# Substitutions in a minibinder against the pilus assembly protein CpaE

The target was the pilus assembly protein CpaE from Chloroflexota, possibly a single domain of it.

Target sequence: MISLDLALQLKDAGLVWHTTLHDFFAIPDRDMDTRVFVLSDMMATMELLRGWPAVVFHGTSEWALDYLLTHEAVWLPTEGQLREKLEAELQVRNGRFHHLTRLDEGYKCELSQADRPLDFAAATASDAYGLALLHLLRQPAPG

Starting binder sequence: NSFSFTFIEAEGPMTIKEVRNLRDWIVDTLRERIEELRAEGDLELAEEVTEILNEVIEQFAEYFRQQ

Predicted structure:
């Protein structure tokens, strides 16, 4: 899972969340920073009896849910979602993804931009991709 | 998913304080939206959000009654 601090930096850098079922998110600054939430369409209610209710939004209320999720919540993209966003951003910035390498104590994401090699290392694959994406998003818009 | 339920679920159990904080986030945000819609003259949408808010409040009230 991407770290919350990096996810917040990505949001501040302009990463847009288009909410979809099974997305993960966090709610910062409400004493729940360590909690991971998920959007679900399955009745996992049997597990709710163990500690917490699911908050249910009916189909007619989904636009209010989208407002709620884009107000304070922070998208926690999966490793695959981060890779997809990274490659999409590279496409429009004349860059290329090369590979993710397992190191002894983490991961290294390798890419190039205008023939300049770049790498980003982190303890997790998600954070390595996230750091690479953050670097691109902090640059001026392409064009 | 346009014709089904959508759930916000926590991964793993939450403390009662965390459940209150989750309620407060949803309630604070929806109330703010209601005020915005009313100030903009969108009274029908404000009423829709109010109904959603009341449903959410009842869901949390039911949870707390069972604690």
């Amino acid at each position: 899972m991407i770290s919350l601090d990096l996810a917040l930096q990505l949001k501040d850098a302009g990463l847009v969340w288009h909410t979809t079922l099974h997305d993960f998110f966090a709610i910062p600054d409400r004493d729940m920073d360590t909690r991971v939430f998920v959007l679900s369409d399955m009745m996992a209610t049997m597990e709710l009896l163990r500690g917490w209710p699911a908050v249910v939004f009916h189909g007619t209320s989904e636009w209010a849910l989208d407002y709620l999720l884009t107000h304070e919540a922070v998208w926690l993209p999966t490793e695959g979602q981060l890779r997809e966003k990274l490659e999409a951003e590279l496409q429009v910035r004349n860059g290329r993804f090369h590979h993710l390498t397992r190191l002894d104590e983490g991961y290294k994401c390798e890419l190039s931009q205008a023939d300049r090699p770049l790498d980003f290392a982190a303890a997790t694959a998600s954070d390595a991709y996230g750091l690479a994406l953050l670097h691109l998003l902090r640059q001026p818009a392409p064009g | 998913n346009s014709f089904s339920f959508t759930f916000i679920e926590a991964e793993g159990p939450m403390t009662i304080k965390e459940v209150r904080n989750l309620r407060d986030w949803i309630v604070d945000t929806l109330r703010e939206r209601i005020e915005e819609l009313r100030a903009e003259g969108d009274l029908e949408l404000a009423e829709e959000v109010t109904e959603i808010l009341n449903e959410v409040i009842e869901q949390f009230a039911e949870y707390f009654r069972q604690q």

All structures were computed, and every judgement of binding reflects a prediction about the interface rather than a measurement.

## The binder strand and the rim of the interface

The first mutant, with Asn1Asp, Phe7Glu, Asn21Gln and Tyr63Ile, was a poorer predicted binder than the starting design, which remained the template. On the binder strand, Phe7 had covered target Ser40 through Met43, Ala54 and Val56. Glutamate kept the backbone hydrogen bond to Ser40 but covered less, and brought a charge to a largely nonpolar patch. Binder positions 21 and 63 also lost their hydrogen bonds to the backbone of target Arg30 and Gly51, respectively.

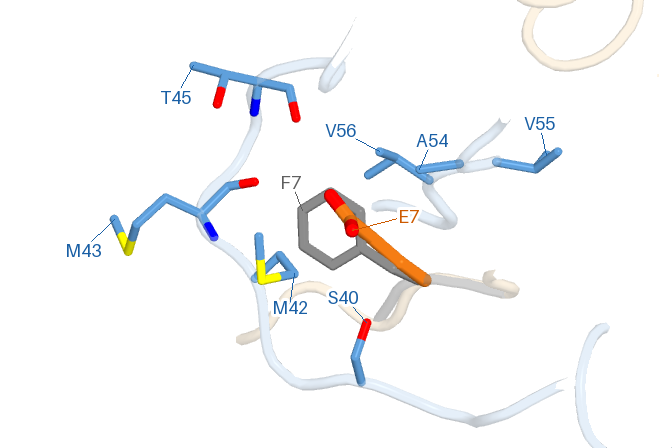
Phe7Glu is shown near target Ser40, Met42 and Val56, with the old side chain gray, the new one orange and target residues blue. In every panel, a dashed line is a polar contact in that particular model; the text goes by what most predictions agree on, which may be fewer bonds.

Combining Phe7His, Glu11Lys, Asn21Tyr and Arg33Gln also gave a poorer predicted binder. Binder His7 hydrogen-bonded to the backbone of target Met42 but lost contact with Met43. Lys11 in the binder loop lacked the earlier backbone hydrogen bond to target Arg35, and its positive charge may have been unwelcome there. Binder Tyr21 lost the bond to target Arg30, while Gln33 stayed against target Tyr67.

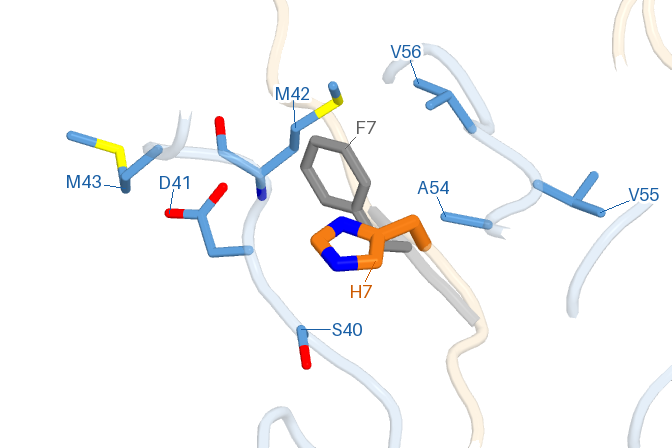
Phe7His is shown with target Ser40, Met42, Ala54 and Val56.

A mutant carrying Gly12Lys, Asn21Ser and Tyr63Arg was a poorer predicted binder than the template. Binder Ser21 preserved the hydrogen bond to target Arg30, and Lys12 the one to target Arg35. In the second helix, Arg63 bonded to the backbone of target Trp52 but did not reproduce the tyrosine's broad contact with Gly51, Trp52 and Pro53. Losing that flat aromatic face may have contributed, as may binder Glu11's lost contacts with target Phe24 and Arg35.

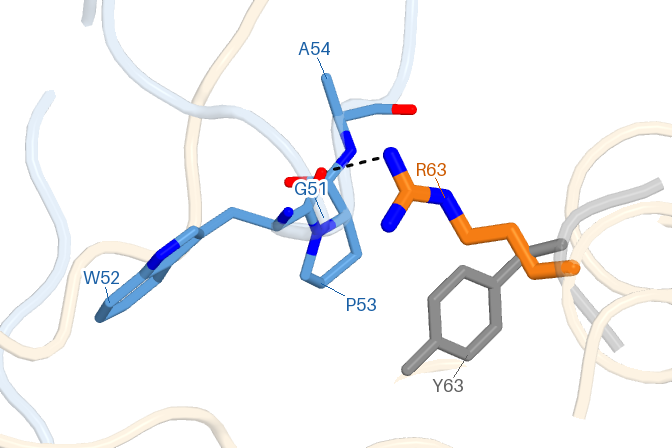
Tyr63Arg is shown beside target Gly51, Trp52 and Pro53.

Thr6Val, Phe7Val and Leu22Phe together produced a better predicted binder, which became the template. Binder Val6 gave up a hydrogen bond to target Glu62 and lay against Leu21 and Leu65. Val7 touched far less of the target than phenylalanine had, so a broad contact there was evidently dispensable. Both valines kept their backbone pairing, consistent with valine's preference for strands. In the first helix, Phe22 retained target Met32 and Phe37 and exchanged Trp52 for Pro53 and Val55, plausibly filling this hydrophobic site more fully. Binder Ala10 also gained a backbone hydrogen bond to target Pro53.

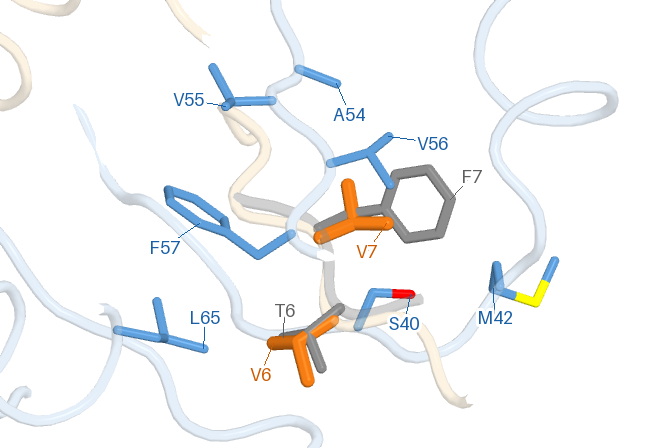
Phe7Val and Thr6Val are shown with target Ser40, Val56, Phe57 and Leu65.

## The first helix and its surroundings

With Glu11Leu, Glu18Val and Trp25Val, the mutant was a far poorer predicted binder, and no reliable complex was obtained. In the template, binder Trp25 had nestled among target Phe25, Ile27, Arg30, Leu68 and Glu72, a site probably too large for valine to fill. Binder Glu18 had formed a salt bridge with target Arg35, which valine cannot make, and Glu11 had rested on target Phe24 and Val36.

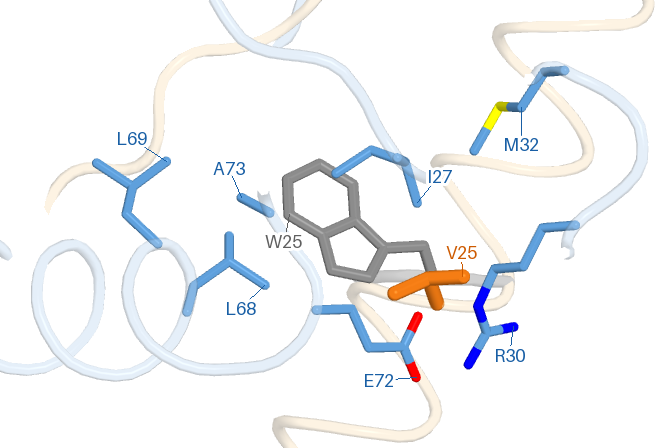
Trp25Val, laid onto the template's pose, is shown among target Ile27, Arg30, Leu68 and Glu72.

Glu18Asn, Val19Ala, Leu30Ala and Leu37Tyr likewise yielded a far poorer predicted binder whose position on the target was uncertain. The charge that paired with target Arg35 was again removed, and binder Val19, which had touched target Pro53, was shortened. Binder Leu37 had contacted target Trp63, whereas Leu30 had only grazed target Ala64. The two leucines may also have helped hold the binder's helices together.

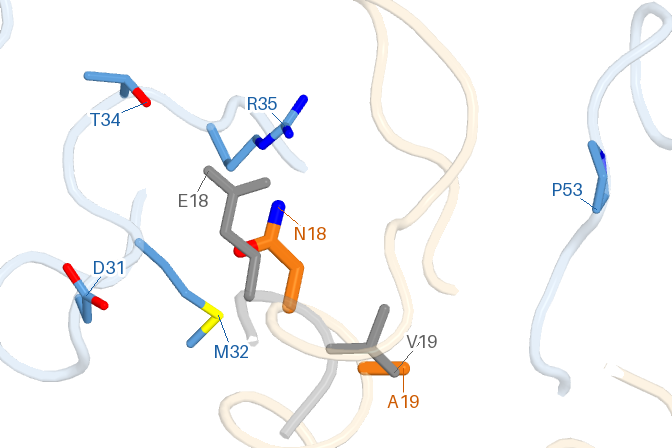
Glu18Asn and Val19Ala are shown near target Met32, Arg35 and Pro53.

The mutant with Val6Thr, Asp24Glu and Leu30Ala was a poorer predicted binder. Restoring threonine at binder position 6 kept the pairing with target Phe57, but placed a hydroxyl group among leucines without recovering the bond to Glu62. Binder Ala10 and Phe22 both lost their hold on target Pro53. Binder positions 24 and 30 had little contact with the target, so any effect of theirs was probably indirect.

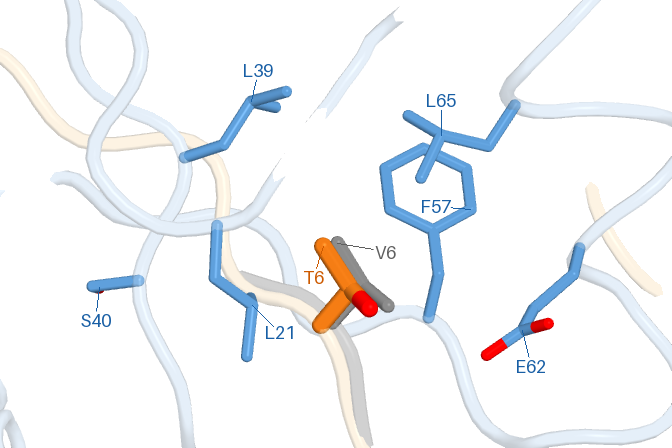
Val6Thr is shown with target Leu21, Leu39, Phe57 and Leu65.

## The strand and its flanking loops

Introducing Ser4Gln, Val7Tyr, Ala10Trp and Asp28Gln made a far poorer predicted binder that sat differently on the target. Binder positions 4, 6, 7 and 10 lost their backbone hydrogen bonds to target Gly59, Phe57, Ser40 and Pro53, respectively. Since phenylalanine had fitted at position 7, tryptophan at position 10 seemed the likelier source of crowding, though it was not tested alone. Binder Gln28 reduced the salt bridge with target Arg30 to a hydrogen bond.

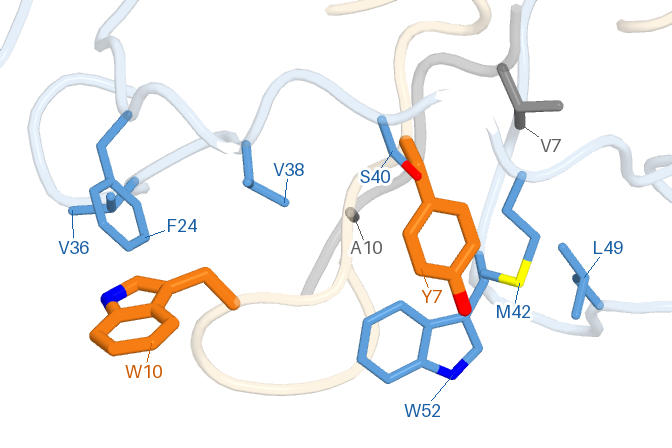
Val7Tyr and Ala10Trp are shown near target Val36, Val38 and Ser40, with the old binder laid onto the new pose.

Phe3Gly, Glu11Val and Arg33His gave a better predicted binder and were carried forward as the new template. Binder Val11 kept the backbone pairing with target Val36 and extended its side-chain contact from Phe24 and Val36 to Val38. A branched hydrocarbon would be expected to suit that nonpolar patch better than a carboxylate. Binder His33 stayed against target Tyr67, where Glu36 added contact. Neither residue at binder position 3 engaged the target consistently.

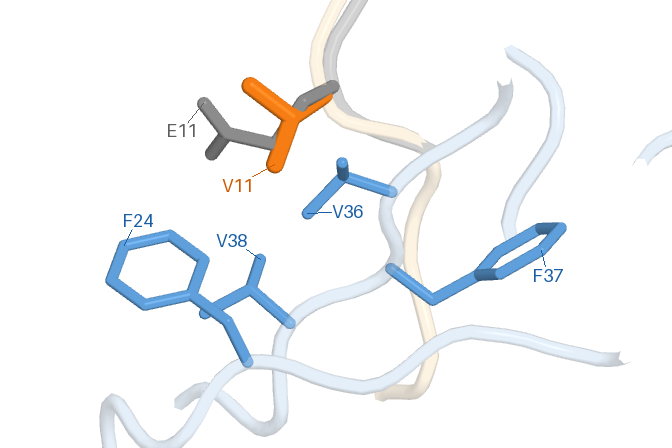
Glu11Val is shown against target Phe24, Val36 and Val38.

A far poorer predicted binder, for which no dependable complex could be modelled, resulted from Phe5Tyr, Glu9Leu, Glu18Tyr and Tyr63Phe. Binder Glu9 had paired with target Val38 and touched Ala54, Phe5 had lain on target Val56 and His58, and Tyr63 on target Trp52 and Pro53. Every mutant that replaced binder Glu18 had now lost a reliable complex. This suggested that its salt bridge to target Arg35 mattered, although other substitutions always accompanied the change.

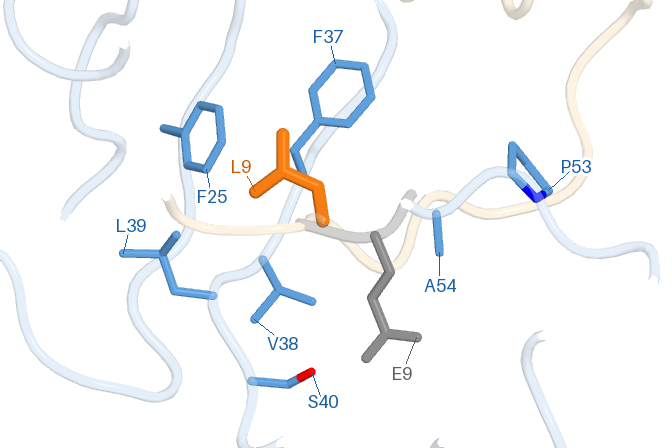
Glu9Leu, laid onto the template's pose, is shown near target Val38, Ser40 and Ala54.

## The site around target Ile27 and Leu68

The combination of Phe5Ser, Trp25Phe and Glu32Arg was a poorer predicted binder than the template. The smaller ring of binder Phe25 no longer reached target Phe25 and, lacking an indole NH, lost a hydrogen bond to the backbone of target His71. Binder Arg32 formed a salt bridge with target Glu72 but came near the positive charge of target Arg30. Binder Ser5 traded nonpolar contact with target Val56 and His58 for a hydrogen bond to His58 and contact with Met42.

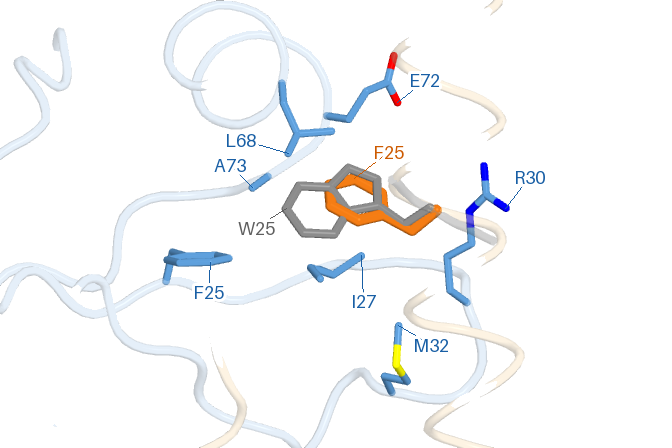
Trp25Phe is shown with target Phe25, Ile27, Leu68 and Glu72.

When Met14Leu accompanied Trp25Phe and Glu32Arg, the result was again a poorer predicted binder. The same losses at binder position 25 and the same charge conflict at position 32 recurred. Binder Leu14 retained target Arg35 and Pro53 but not Phe37. The shared pair of substitutions was the likely burden, though its two members could not be separated.

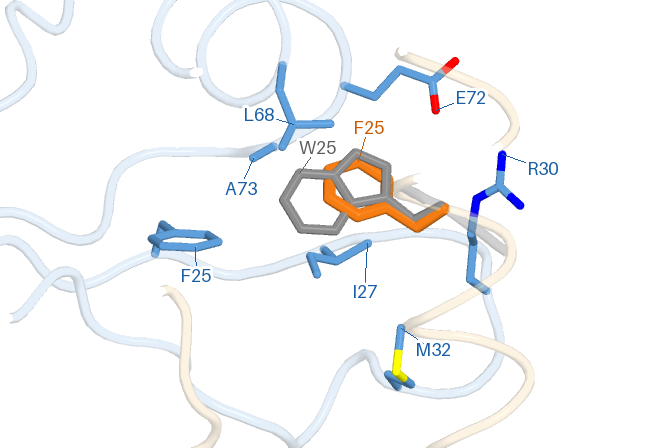
Trp25Phe is shown among target Ile27, Arg30, Met32 and Leu68.

## The strand and the second helix

Phe5Leu, Val7Leu and Glu32Tyr led to a poorer predicted binder. Binder Leu5 added a backbone hydrogen bond to target Met42, Leu7 reached target Ala54 and Val56 while keeping its pairing with Ser40, and Tyr32 only brushed target Tyr67. These contacts did not explain the decline, although leucine favors strands less than valine does.

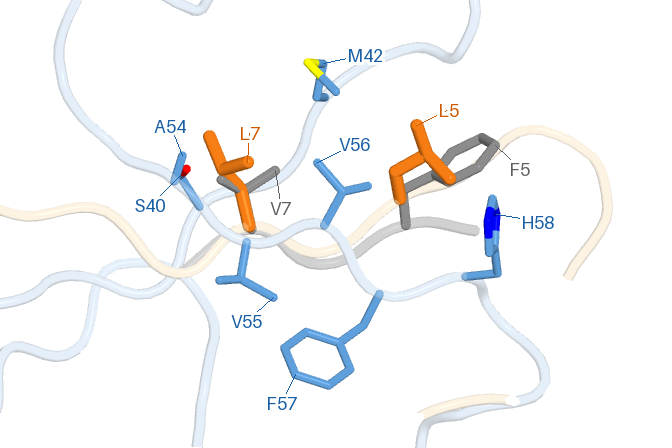
Val7Leu and Phe5Leu are shown with target Ser40, Met42, Val56 and His58.

The mutant bearing Glu9Pro, Phe22Met, Glu48Tyr and Gln59Lys was a far poorer predicted binder. Binder Pro9 still hydrogen-bonded to target Val38, but proline has no backbone NH and may have strained the strand. Binder Met22 lost target Val55, and Lys59 gave up the glutamine's contact with Val55 and Val56, including a hydrogen bond to the Val56 backbone. Binder Tyr48 gained contacts with target Thr60 and Ser61, evidently without making up for the losses.

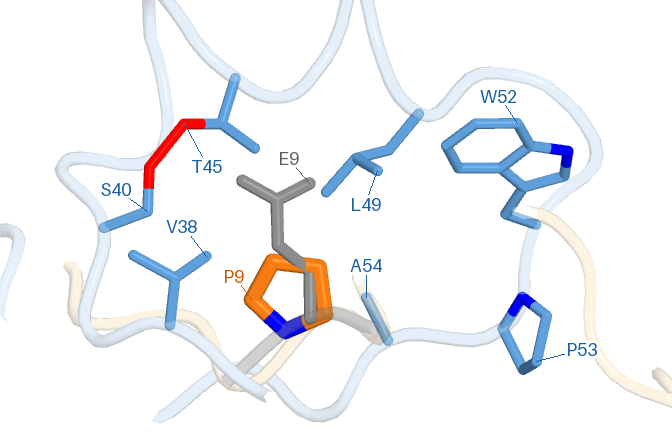
Glu9Pro is shown near target Val38, Ser40 and Ala54.

With Val6Leu, Thr29Ile, Gln59Glu and Tyr63Phe, the design was a poorer predicted binder. Binder Leu6 kept the valine's contacts, and Ile29 extended to target His71 and Glu72. The second helix, however, loosened. Glu59, lacking an amide donor, lost the hydrogen bond to target Val56, and Phe63 withdrew from target Trp52 and Pro53. Binder Val56 also lost contact with target Val55 and Phe57.

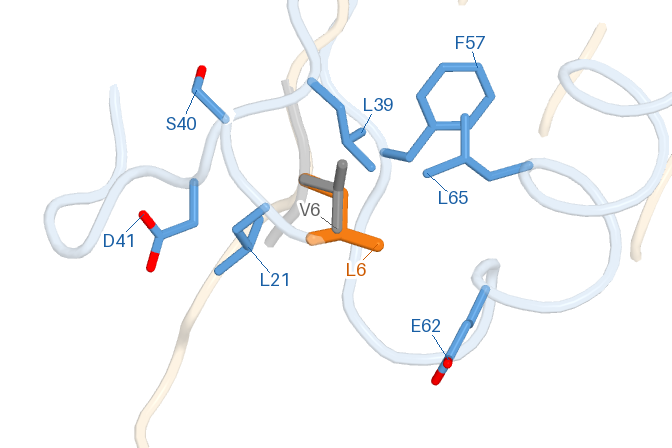
Val6Leu is shown with target Leu21, Leu39, Phe57 and Leu65.

## The strand ends and the first helix

Phe5Ser, Ala10Pro, Gly12Glu and Met14Leu made a better predicted binder, which replaced the template. Binder Pro10 kept contact with target Phe37 and Pro53 and added Trp52, with a backbone hydrogen bond to Trp52 in place of that to Pro53. Its rigid ring may have steadied the end of the strand. Binder Ser5 hydrogen-bonded to target His58, Leu14 preserved the methionine's contacts, and Glu12 lay at the fringe of target Arg35 and Trp52. Acceptance of Ser5 and Leu14 here strengthened the earlier case against the Trp25Phe and Glu32Arg pair.

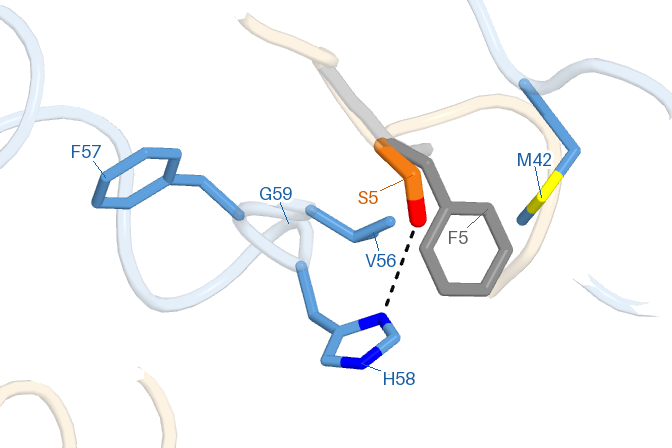
Phe5Ser is shown beside target Met42, Val56 and His58.

Ser2Trp, Lys17Arg and Trp25Arg produced a poorer predicted binder. Binder Arg25 formed salt bridges with target Asp29 and Glu72 but abandoned the tryptophan's contacts with target Phe25, Ile27 and Leu68. Binder Trp2 found new surface around target Leu21 and Leu65, and Arg17 paired with target Asp31. These gains apparently did not offset vacating the hydrophobic site, along with binder Asn21's lost bond to target Arg30.

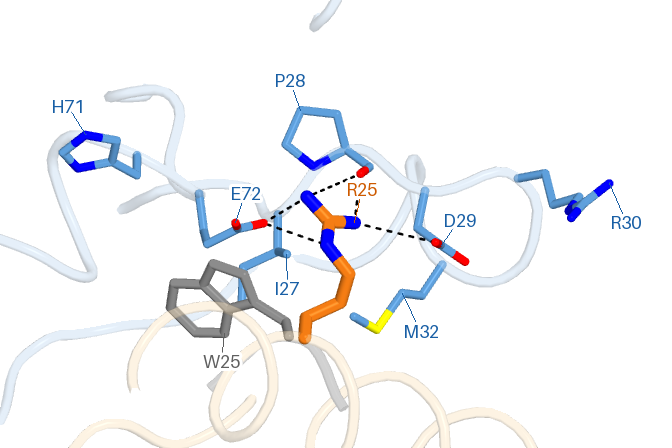
Trp25Arg is shown with target Ile27, Asp29, Arg30 and Glu72.

## The interface as a whole

The best design, a far better predicted binder than the starting one, carried Phe3Gly, Phe5Ser, Thr6Val, Phe7Val, Ala10Pro, Glu11Val, Gly12Glu, Met14Leu, Leu22Phe and Arg33His.

Final binder sequence: NSGSSVVIEPVEPLTIKEVRNFRDWIVDTLREHIEELRAEGDLELAEEVTEILNEVIEQFAEYFRQQ

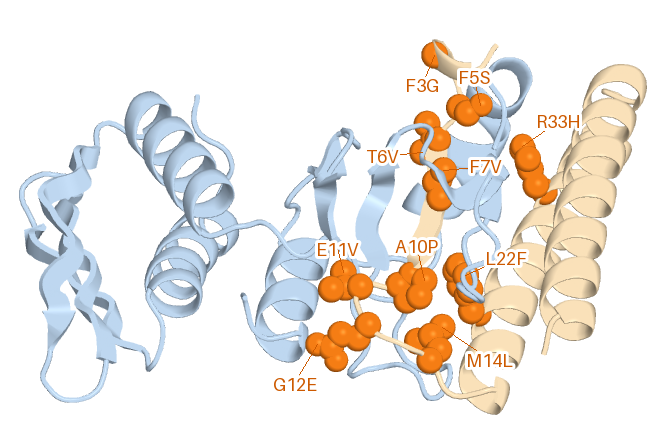
The final complex is shown with the target pale blue, the binder pale orange and side chains that differ from the start as orange spheres.

Because substitutions were always made in groups, preferences at single positions remained inferences. The predictions favored a binder strand paired with target Val36 to Ser40 on one side and Val55 to Phe57 on the other. Compact, branched nonpolar side chains suited it: valine at binder positions 6, 7 and 11, around the unchanged Ile8. Proline fitted position 10, beside target Trp52.

In the first helix, the predictions favored tryptophan at binder position 25, against target Phe25, Ile27 and Leu68, and phenylalanine at position 22, against target Met32, Phe37 and Val55. Acidic residues at binder positions 18 and 28 complemented target Arg35 and Arg30. In the second helix, Gln59 supplied a hydrogen-bond donor for the backbone of target Val56, and Tyr63 an aromatic face for target Trp52 and Pro53.

The predictions argued against shrinking or charging binder position 25, removing the charge at position 18, and placing arginine at position 32 near target Arg30. Proline at position 9 and a bulky residue at position 10 were also suspect. New contacts at the rim did not rescue mutants that had lost strand pairing or central hydrophobic contacts.